User: The target is thiamine biosynthesis protein ThiS from an unclassified Saccharospirillum.

Target sequence: MALFVNGEVVQLDSGTTLAALMNERYGERDNMAVALNRMVVPRADWARTELNQADRLDVFHAVAGG

Starting antibody Fv: VH: QVQLQESGPGLVKPSETLSLTCTVSGGSISSGSYYWGWIRQPPGKGLEWIGSIYYDGSTYYNPSLKSRVTISVDTSKNQFSLKMNSMTAADTAVYYCARKPSGADFDPPAGLSQAFDYWGQGTLVTVSS VL: QSALTQPPSVSGAPGQRVAISCTGSSANNGGKGYFHWYQQLPRTAPKLLIYGDEERPSGVPDRFSGSQSGTSASLVITGLQPEDEADYFCQSVDFSLAAWVFGTGTKVTVL

A model of the two together, with the target as the first chain:
């Protein structure tokens, strides 16, 4: 199954949490913000947030990175 | 007006690696507004998405091809590239590079972030011994 | 690997209406994904014709229209003209393949 990350299609395994996906794709970056289906998910909630097929993730760099 | 141009060898021997480059002009590849994709078309047949790359180097691959495909970007040259290992006769196709708008904003245009809005002219790659 | 199914060919006389179907076999994209359409003139690259089920990019005539019903989509060409003779491909997401997928293609012949 799959979801969308900033509009691109990404493969999703059943039972994947937001924390797991963020770690796999972005690693241990501290300045990331995420909206799931247009609703911001605080970092403290990532580990308990389950992802589903066709979910929309919008991932932001919360601090100007350079 | 943005333009995309594929370059690379037109002939590849079986089992060897294909290497193609797409040069972007009339626009910048280093923008977060776009994904940059590779799509192929066997002669007389349909289209197959190979993969996409974002300017930060993040890659997205068709799972059916992922094991033998590498896409890379060189923002200093305004280019992105495709490598495909272990070529066979079944890989003979016209290879296109293409641009797809990013859905990084909260309100992307309706479905446009799923469509390839500009394409290169294509380059035929033949796999023959 | 699954594909979006299209009729291999359709034909019509100048001025007439033709319709091209695009049928998914494994995708559930009715509220979460869209259908897109491309025109490919002979020996040229595909050109985006319709995106987001029904939206026309600037420069595409209004005789081209798109629609969607569940896992299927339709492209309609009214007022068919000789320059419309081309191959047409639909595109959507396939959630089981985790990939962008294209239709099998339809050749439009103007009689």
């Amino acid at each position: 199954m799959a979801l969308f990350v900033n509009g691109e299609v990404v493969q999703l395994d059943s039972g994947t949490t937001l924390a797991a996906l963020m770690n796999e794709r972005y690693g241990e970056r501290d300045n990331m913000a995420v909206a799931l289906n247009r609703m911001v998910v605080p970092r403290a909630d990532w580990a308990r947030t389950e992802l589903n097929q066709a979910d929309r993730l919008d991932v932001f760099h919360a601090v100007a990175g350079g | 007006q943005v333009q995309l141009q594929e370059s690379g060898p037109g002939l590849v021997k079986p089992s060897e690696t294909l290497s193609l480059t797409c040069t972007v002009s009339g626009g910048s590849i280093s923008s977060g507004s776009y994904y940059w994709g590779w799509i192929r078309q066997p002669p007389g047949k349909g289209l197959e998405w190979i993969g996409s790359i974002y300017y930060d180097g993040s890659t997205y691959y068709n799972p059916s091809l992922k094991s033998r495909v590498t896409i890379s970007v060189d923002t200093s040259k305004n280019q992105f590239s495709l490598k495909m290992n272990s070529m066979t006769a079944a890989d003979t196709a016209v290879y296109y590079c293409a641009r797809k708008p990013s859905g990084a904003d909260f309100d992307p245009p309706a479905g446009l972030s799923q469509a390839f809005d500009y394409w290169g002219q294509g380059t035929l790659v033949t796999v023959s011994s | 690997q699954s594909a979006l199914t299209q009729p291999p060919s359709v034909s019509g006389a100048p001025g007439q209406r033709v319709a091209i179907s695009c049928t998914g076999s494994s995708a559930n994209n009715g509220g979460k994904g869209y259908f897109h359409w491309y025109q490919q003139l002979p020996r040229t690259a595909p050109k985006l014709l319709i995106y987001g089920d029904e939206e026309r990019p600037s420069g595409v005539p209004d005789r081209f229209s798109g629609s969607q019903s569940g896992t299927s989509a339709s492209l309609v060409i009214t007022g068919l003209q000789p320059e419309d003779e081309a191959d047409y491909f639909c595109q959507s997401v396939d959630f089981s393949l985790a990939a962008w997928v294209f239709g099998t293609g339809t050749k439009v012949t103007v009689l």

Model: All structures and binding outcomes here are computer predictions, not measurements.

User: Numbering each chain sequentially, with H: for heavy, L: for light and no prefix for the target, explain what L:K32V does to binding.

Model: It impairs predicted binding. In CDR-L1, L:K32 rests against A54, which the shorter valine hardly reaches. L:F95 also loses its backbone hydrogen bond with A2, and a new contact between H:P63 and Q11 apparently fails to compensate. The start remains the running best.

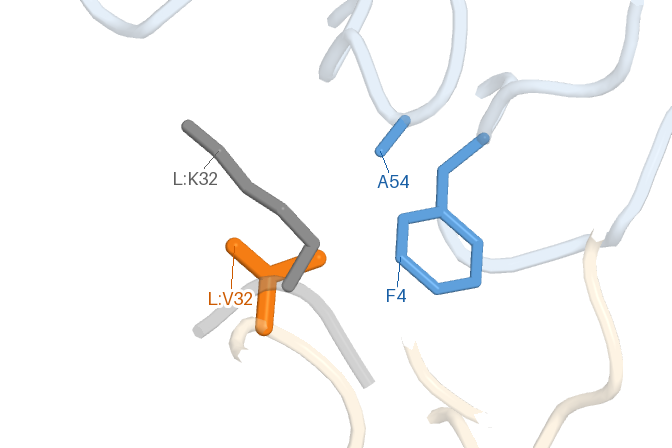
L:K32V near target F4 and A54, with the old side chain gray, the new one orange and target residues blue. Each close-up shows one of several predicted models, with close polar atoms joined by dashes; only those that persist from model to model count as bonds in the text.

User: Could you estimate whether H:K100P+H:S102N+L:A98L strengthens, weakens or preserves binding?

Model: Weakens it greatly, by this prediction. In CDR-H3, H:K100 forms a salt bridge with E8 and H:S102 grazes N6, while L:A98 in CDR-L3 meets Q11. Proline removes the charge and restricts the backbone, but this candidate has no reliable placement, so the cause is uncertain.

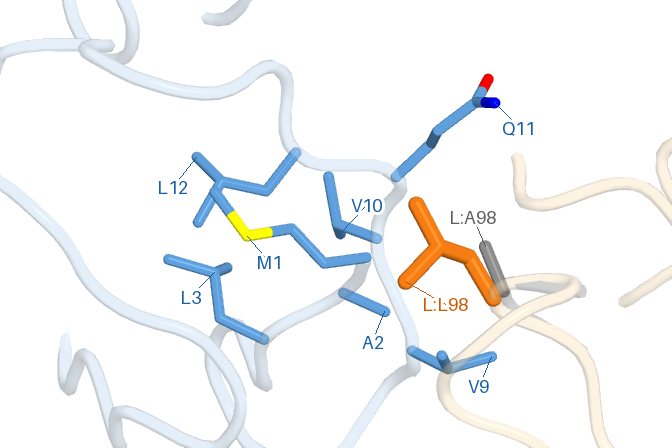
L:A98L overlaid on the earlier pose, near target M1 to L3 and V9 to L12.

User: Is H:K100R+H:D105E+H:Q114K harmful or helpful?

Model: Very harmful, the prediction suggests. Beforehand, H:K100 pairs with E8, the H:D105 backbone hydrogen-bonds to R56, and H:Q114 brushes F4. The first two substitutions conserve charge, yet no dependable complex emerges. Altered side-chain shape or the extra positive charge may disturb CDR-H3.

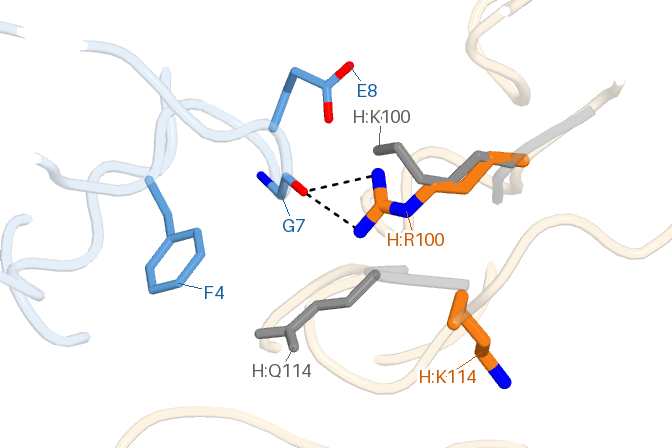
H:K100R+H:Q114K with target F4, G7 and E8.

User: If the binder carried H:G103F+L:F95G, would binding get stronger?

Model: No, it is predicted to weaken sharply. H:G103 bonds backbone to backbone with N6. L:F95 does likewise with A2 and nestles among A2, F4, Q53 and A54. The new arrangement is unresolved, but added bulk could crowd the first site, and removing the ring could empty the second.

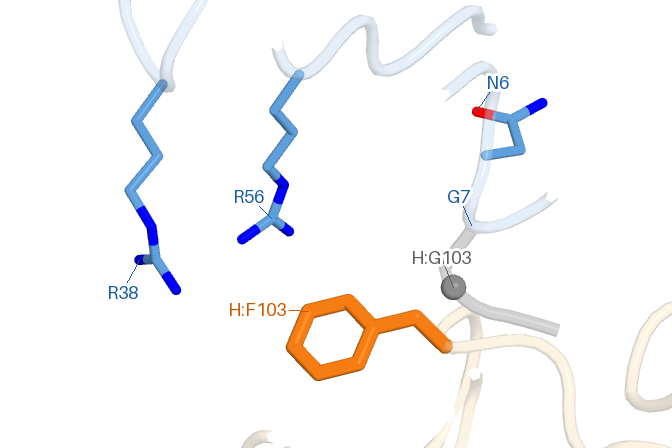
H:G103F overlaid on the earlier pose, near target N6, G7, R38 and R56.

User: Tell me plainly whether H:S52A helps or harms binding.

Model: Harms, by a large predicted margin. H:S52 in CDR-H2 hydrogen-bonds to E8, whereas alanine lacks the hydroxyl and only skims it. H:D105 and H:P108 also lose contacts with R56, as does H:F106 with F60. The hydroxyl therefore seems to help seat the wider interface.

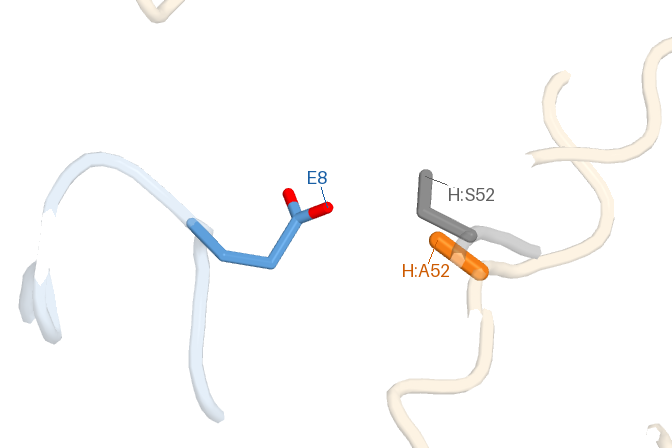
H:S52A beside target E8.

User: Explain what H:Y60R+H:K100H+H:Q114L does to binding.

Model: It severely impairs predicted binding, leaving no trustworthy pose. The CDR-H2 ring of H:Y60 lies against E8, V10 and R25, so arginine there might repel R25. Mostly neutral histidine is a poor replacement for the lysine pairing with E8, and H:Q114 has little contact with F4 to lose. These effects cannot be separated.

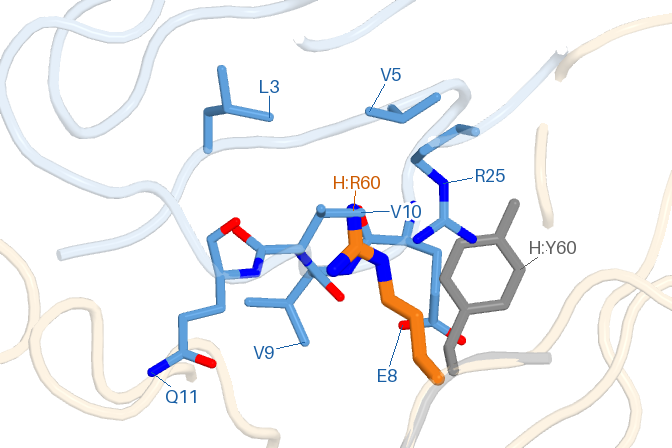
H:Y60R overlaid on the earlier pose, with target residues including E8, V10 and R25.

User: What is your best estimate for H:A104L: stronger, weaker or preserved binding?

Model: Stronger, by this prediction, and the candidate becomes the running best. Both side chains sit against N6 from CDR-H3, and H:F106 loses a backbone hydrogen bond to R56. Leucine may bury more surface, though the contacts alone do not explain the gain.

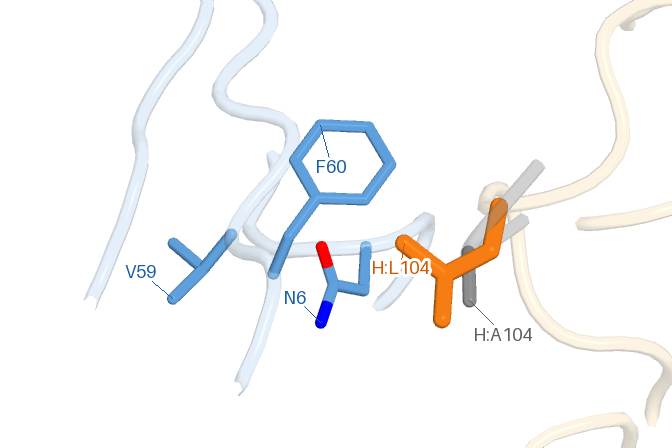
H:A104L with target N6, V59 and F60.

User: Is H:Y35I+H:A110P+H:L112K harmful or helpful?

Model: Helpful, as modelled, and all three carry forward. In CDR-H1, H:Y35 hydrogen-bonds to the V5 and N6 backbone and leans on N6 and E8; isoleucine keeps only glancing contact. However, H:W49 and H:S52 now press against E8, and H:D56 meets target H61. Positions H:110 and H:112 make no lasting target contact before or after, but might shape CDR-H3. No single substitution can take the credit.

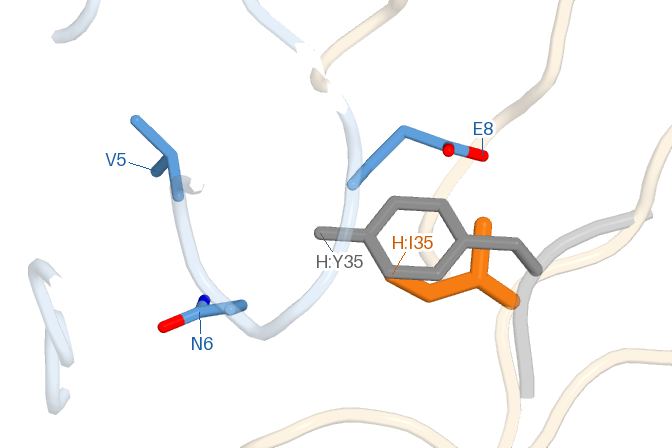
H:Y35I with target V5, N6 and E8.

User: With H:K100Y+H:G103T, would binding get stronger?

Model: No, it is expected to weaken greatly, and the pose becomes uncertain. Tyrosine cannot keep the salt bridge to E8, and branched threonine may distort the H:G103 backbone, which bonds to N6 and R56 in the running best.

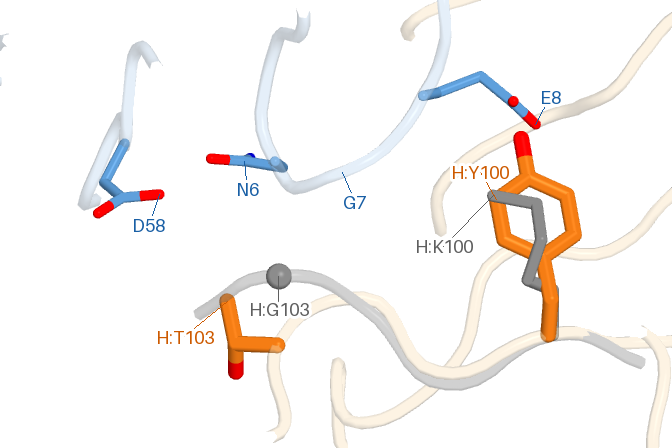
H:K100Y+H:G103T overlaid on the earlier pose, near target N6, G7, E8 and D58.

User: Tell me plainly whether H:G32S helps or harms.

Model: Neither, really: predicted binding is about the same. Neither residue holds a contact with the target from this CDR-H1 position. L:F95 loses a backbone hydrogen bond with M1 at little apparent cost, and the running best stays.

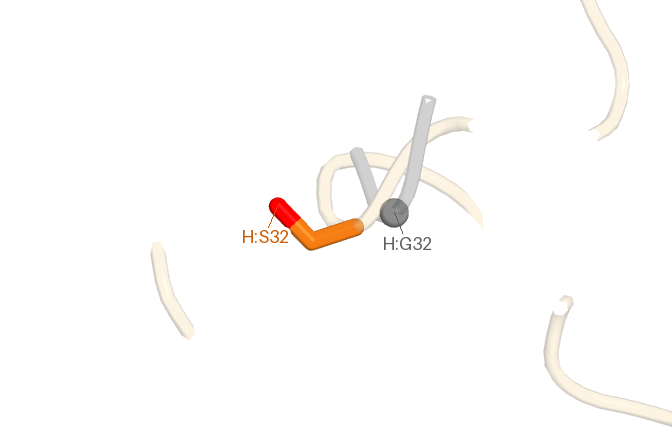
H:G32S, with no target residue close enough to draw.

User: Explain what H:Y54L+H:K100W+H:F106M does to binding.

Model: It impairs computed binding heavily. In the running best, H:Y54 in CDR-H2 brushes N6, H:K100 pairs with E8, and the H:F106 backbone bonds to R38. The candidate cannot be placed reliably. Trading the charge for a bulky ring is a plausible cause, though the other substitutions may contribute.

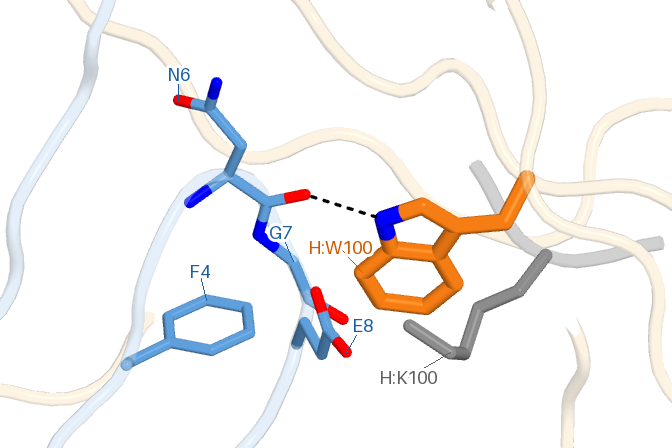
H:K100W with target F4, N6, G7 and E8.

User: Would you estimate that H:S52Y+H:T59I+H:L104G strengthens, weakens or preserves binding?

Model: Weakens it greatly, by this prediction. Tyrosine still hydrogen-bonds to E8, but H:I59 in CDR-H2 loses the backbone bond to R25, and glycine gives up leucine's packing against N6 and F60. The binder shifts, perhaps to accommodate tyrosine. H:D105 gains a salt bridge with R56 and H:F106 reaches F60, while H:W49 parts from E8 and H:D56 from target H61.

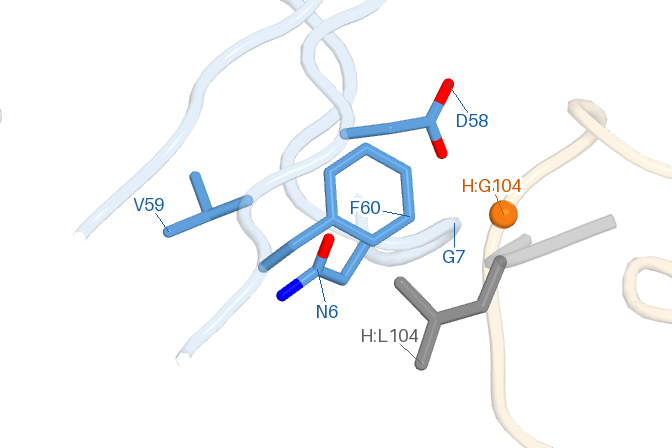
H:L104G with target N6, G7, D58, V59 and F60.

User: Is H:Y54V+L:V93H harmful or helpful?

Model: Very harmful, as modelled, with no credible placement. H:Y54 only grazes N6, whereas L:V93 in CDR-L3 fits against F4 and V9. A larger, polar histidine may suit that hydrophobic patch poorly, although its effect is not isolated.

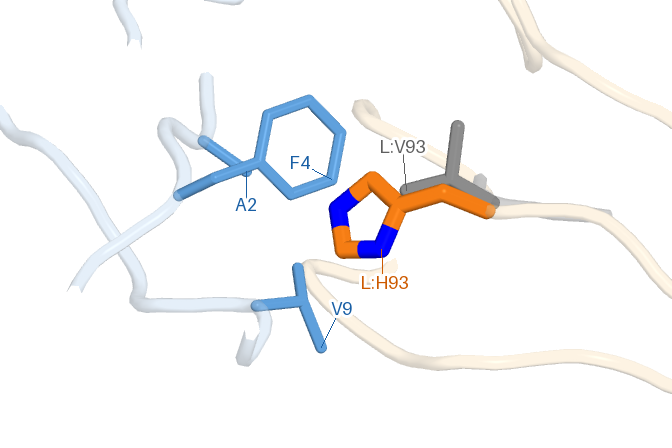
L:V93H overlaid on the earlier pose, near target A2, F4 and V9.

User: If the binder carried H:G32S+H:I35F, would binding get stronger?

Model: Yes, it is predicted to strengthen, making this the running best. Phenylalanine lies against N6 and E8, which isoleucine scarcely reaches. H:Y54 also closes onto N6, although H:W49 loses contact with E8. H:S32 still makes no stable contact and is neutral alone, so the ring probably supplies the gain by filling space.

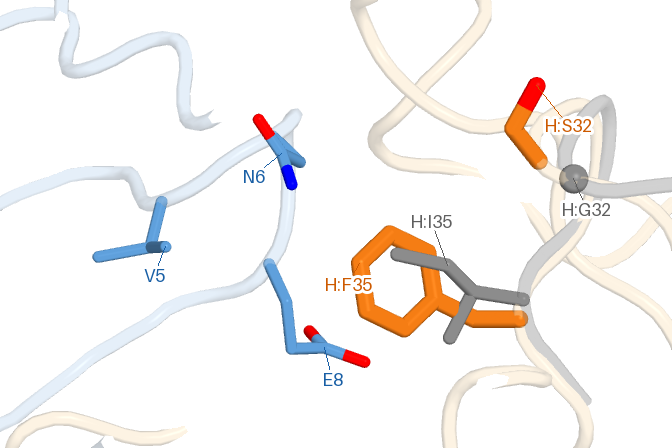
H:G32S+H:I35F with target V5, N6 and E8.

User: Tell me plainly whether H:K100L+H:S102R+H:S113F helps or harms.

Model: Harms, with a steep predicted loss and no settled pose. Leucine cannot form the salt bridge to E8. The serines lightly touch N6 and G7, respectively, and their bulky replacements may crowd that target loop. The running best is unchanged.

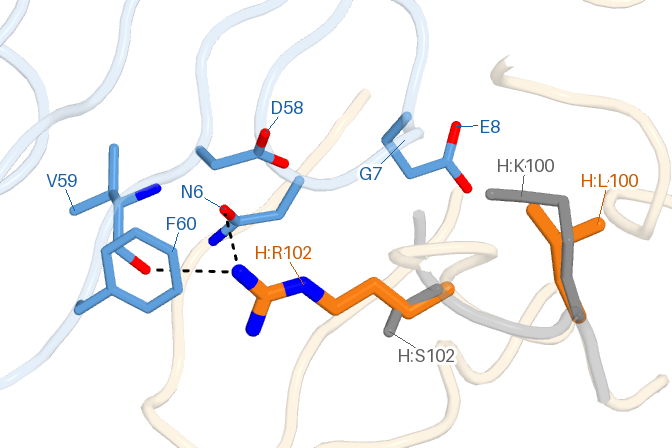
H:K100L+H:S102R with target N6 to E8 and D58 to F60.

User: Which design is best overall, and what does this target want?

Model: The best carries H:G32S+H:Y35F+H:A104L+H:A110P+H:L112K. It is predicted to bind far better than the start, with a confidently modelled interface.

Its sequence: VH: QVQLQESGPGLVKPSETLSLTCTVSGGSISSSSYFWGWIRQPPGKGLEWIGSIYYDGSTYYNPSLKSRVTISVDTSKNQFSLKMNSMTAADTAVYYCARKPSGLDFDPPPGKSQAFDYWGQGTLVTVSS VL: QSALTQPPSVSGAPGQRVAISCTGSSANNGGKGYFHWYQQLPRTAPKLLIYGDEERPSGVPDRFSGSQSGTSASLVITGLQPEDEADYFCQSVDFSLAAWVFGTGTKVTVL

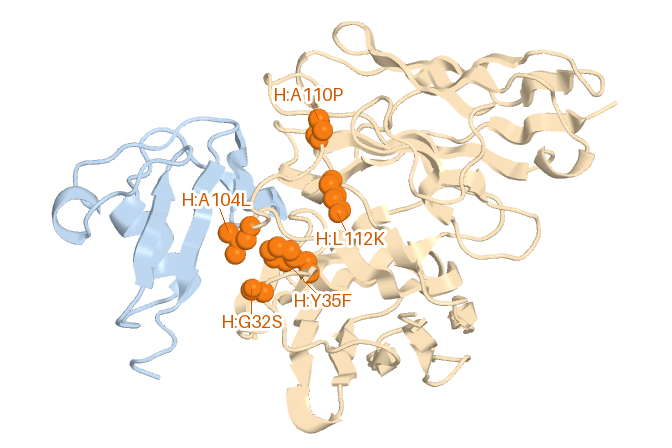
The final complex, with the target pale blue, the binder pale orange and side chains that differ from the start as orange spheres.

The predictions favor polar partners around target E8: lysine at H:100, a small hydroxyl at H:52 and tryptophan at L:100. Around N6, they favor phenylalanine at H:35, glycine's backbone at H:103, and leucine at H:104, which also reaches D58 and F60 in the final design. Hydrophobic L:V93, L:F95 and L:W100 cover the patch around F4, aromatic H:Y60 spans E8, V10 and R25, and the long L:K32 reaches A54.

They argue against H:S52A and L:K32V, each unfavorable alone. Every candidate replacing H:K100 also fares far worse, even with arginine, as do those enlarging H:G103 or replacing L:V93 or L:F95. Those substitutions always come with others, so avoiding them is a reasonable inference rather than an isolated result.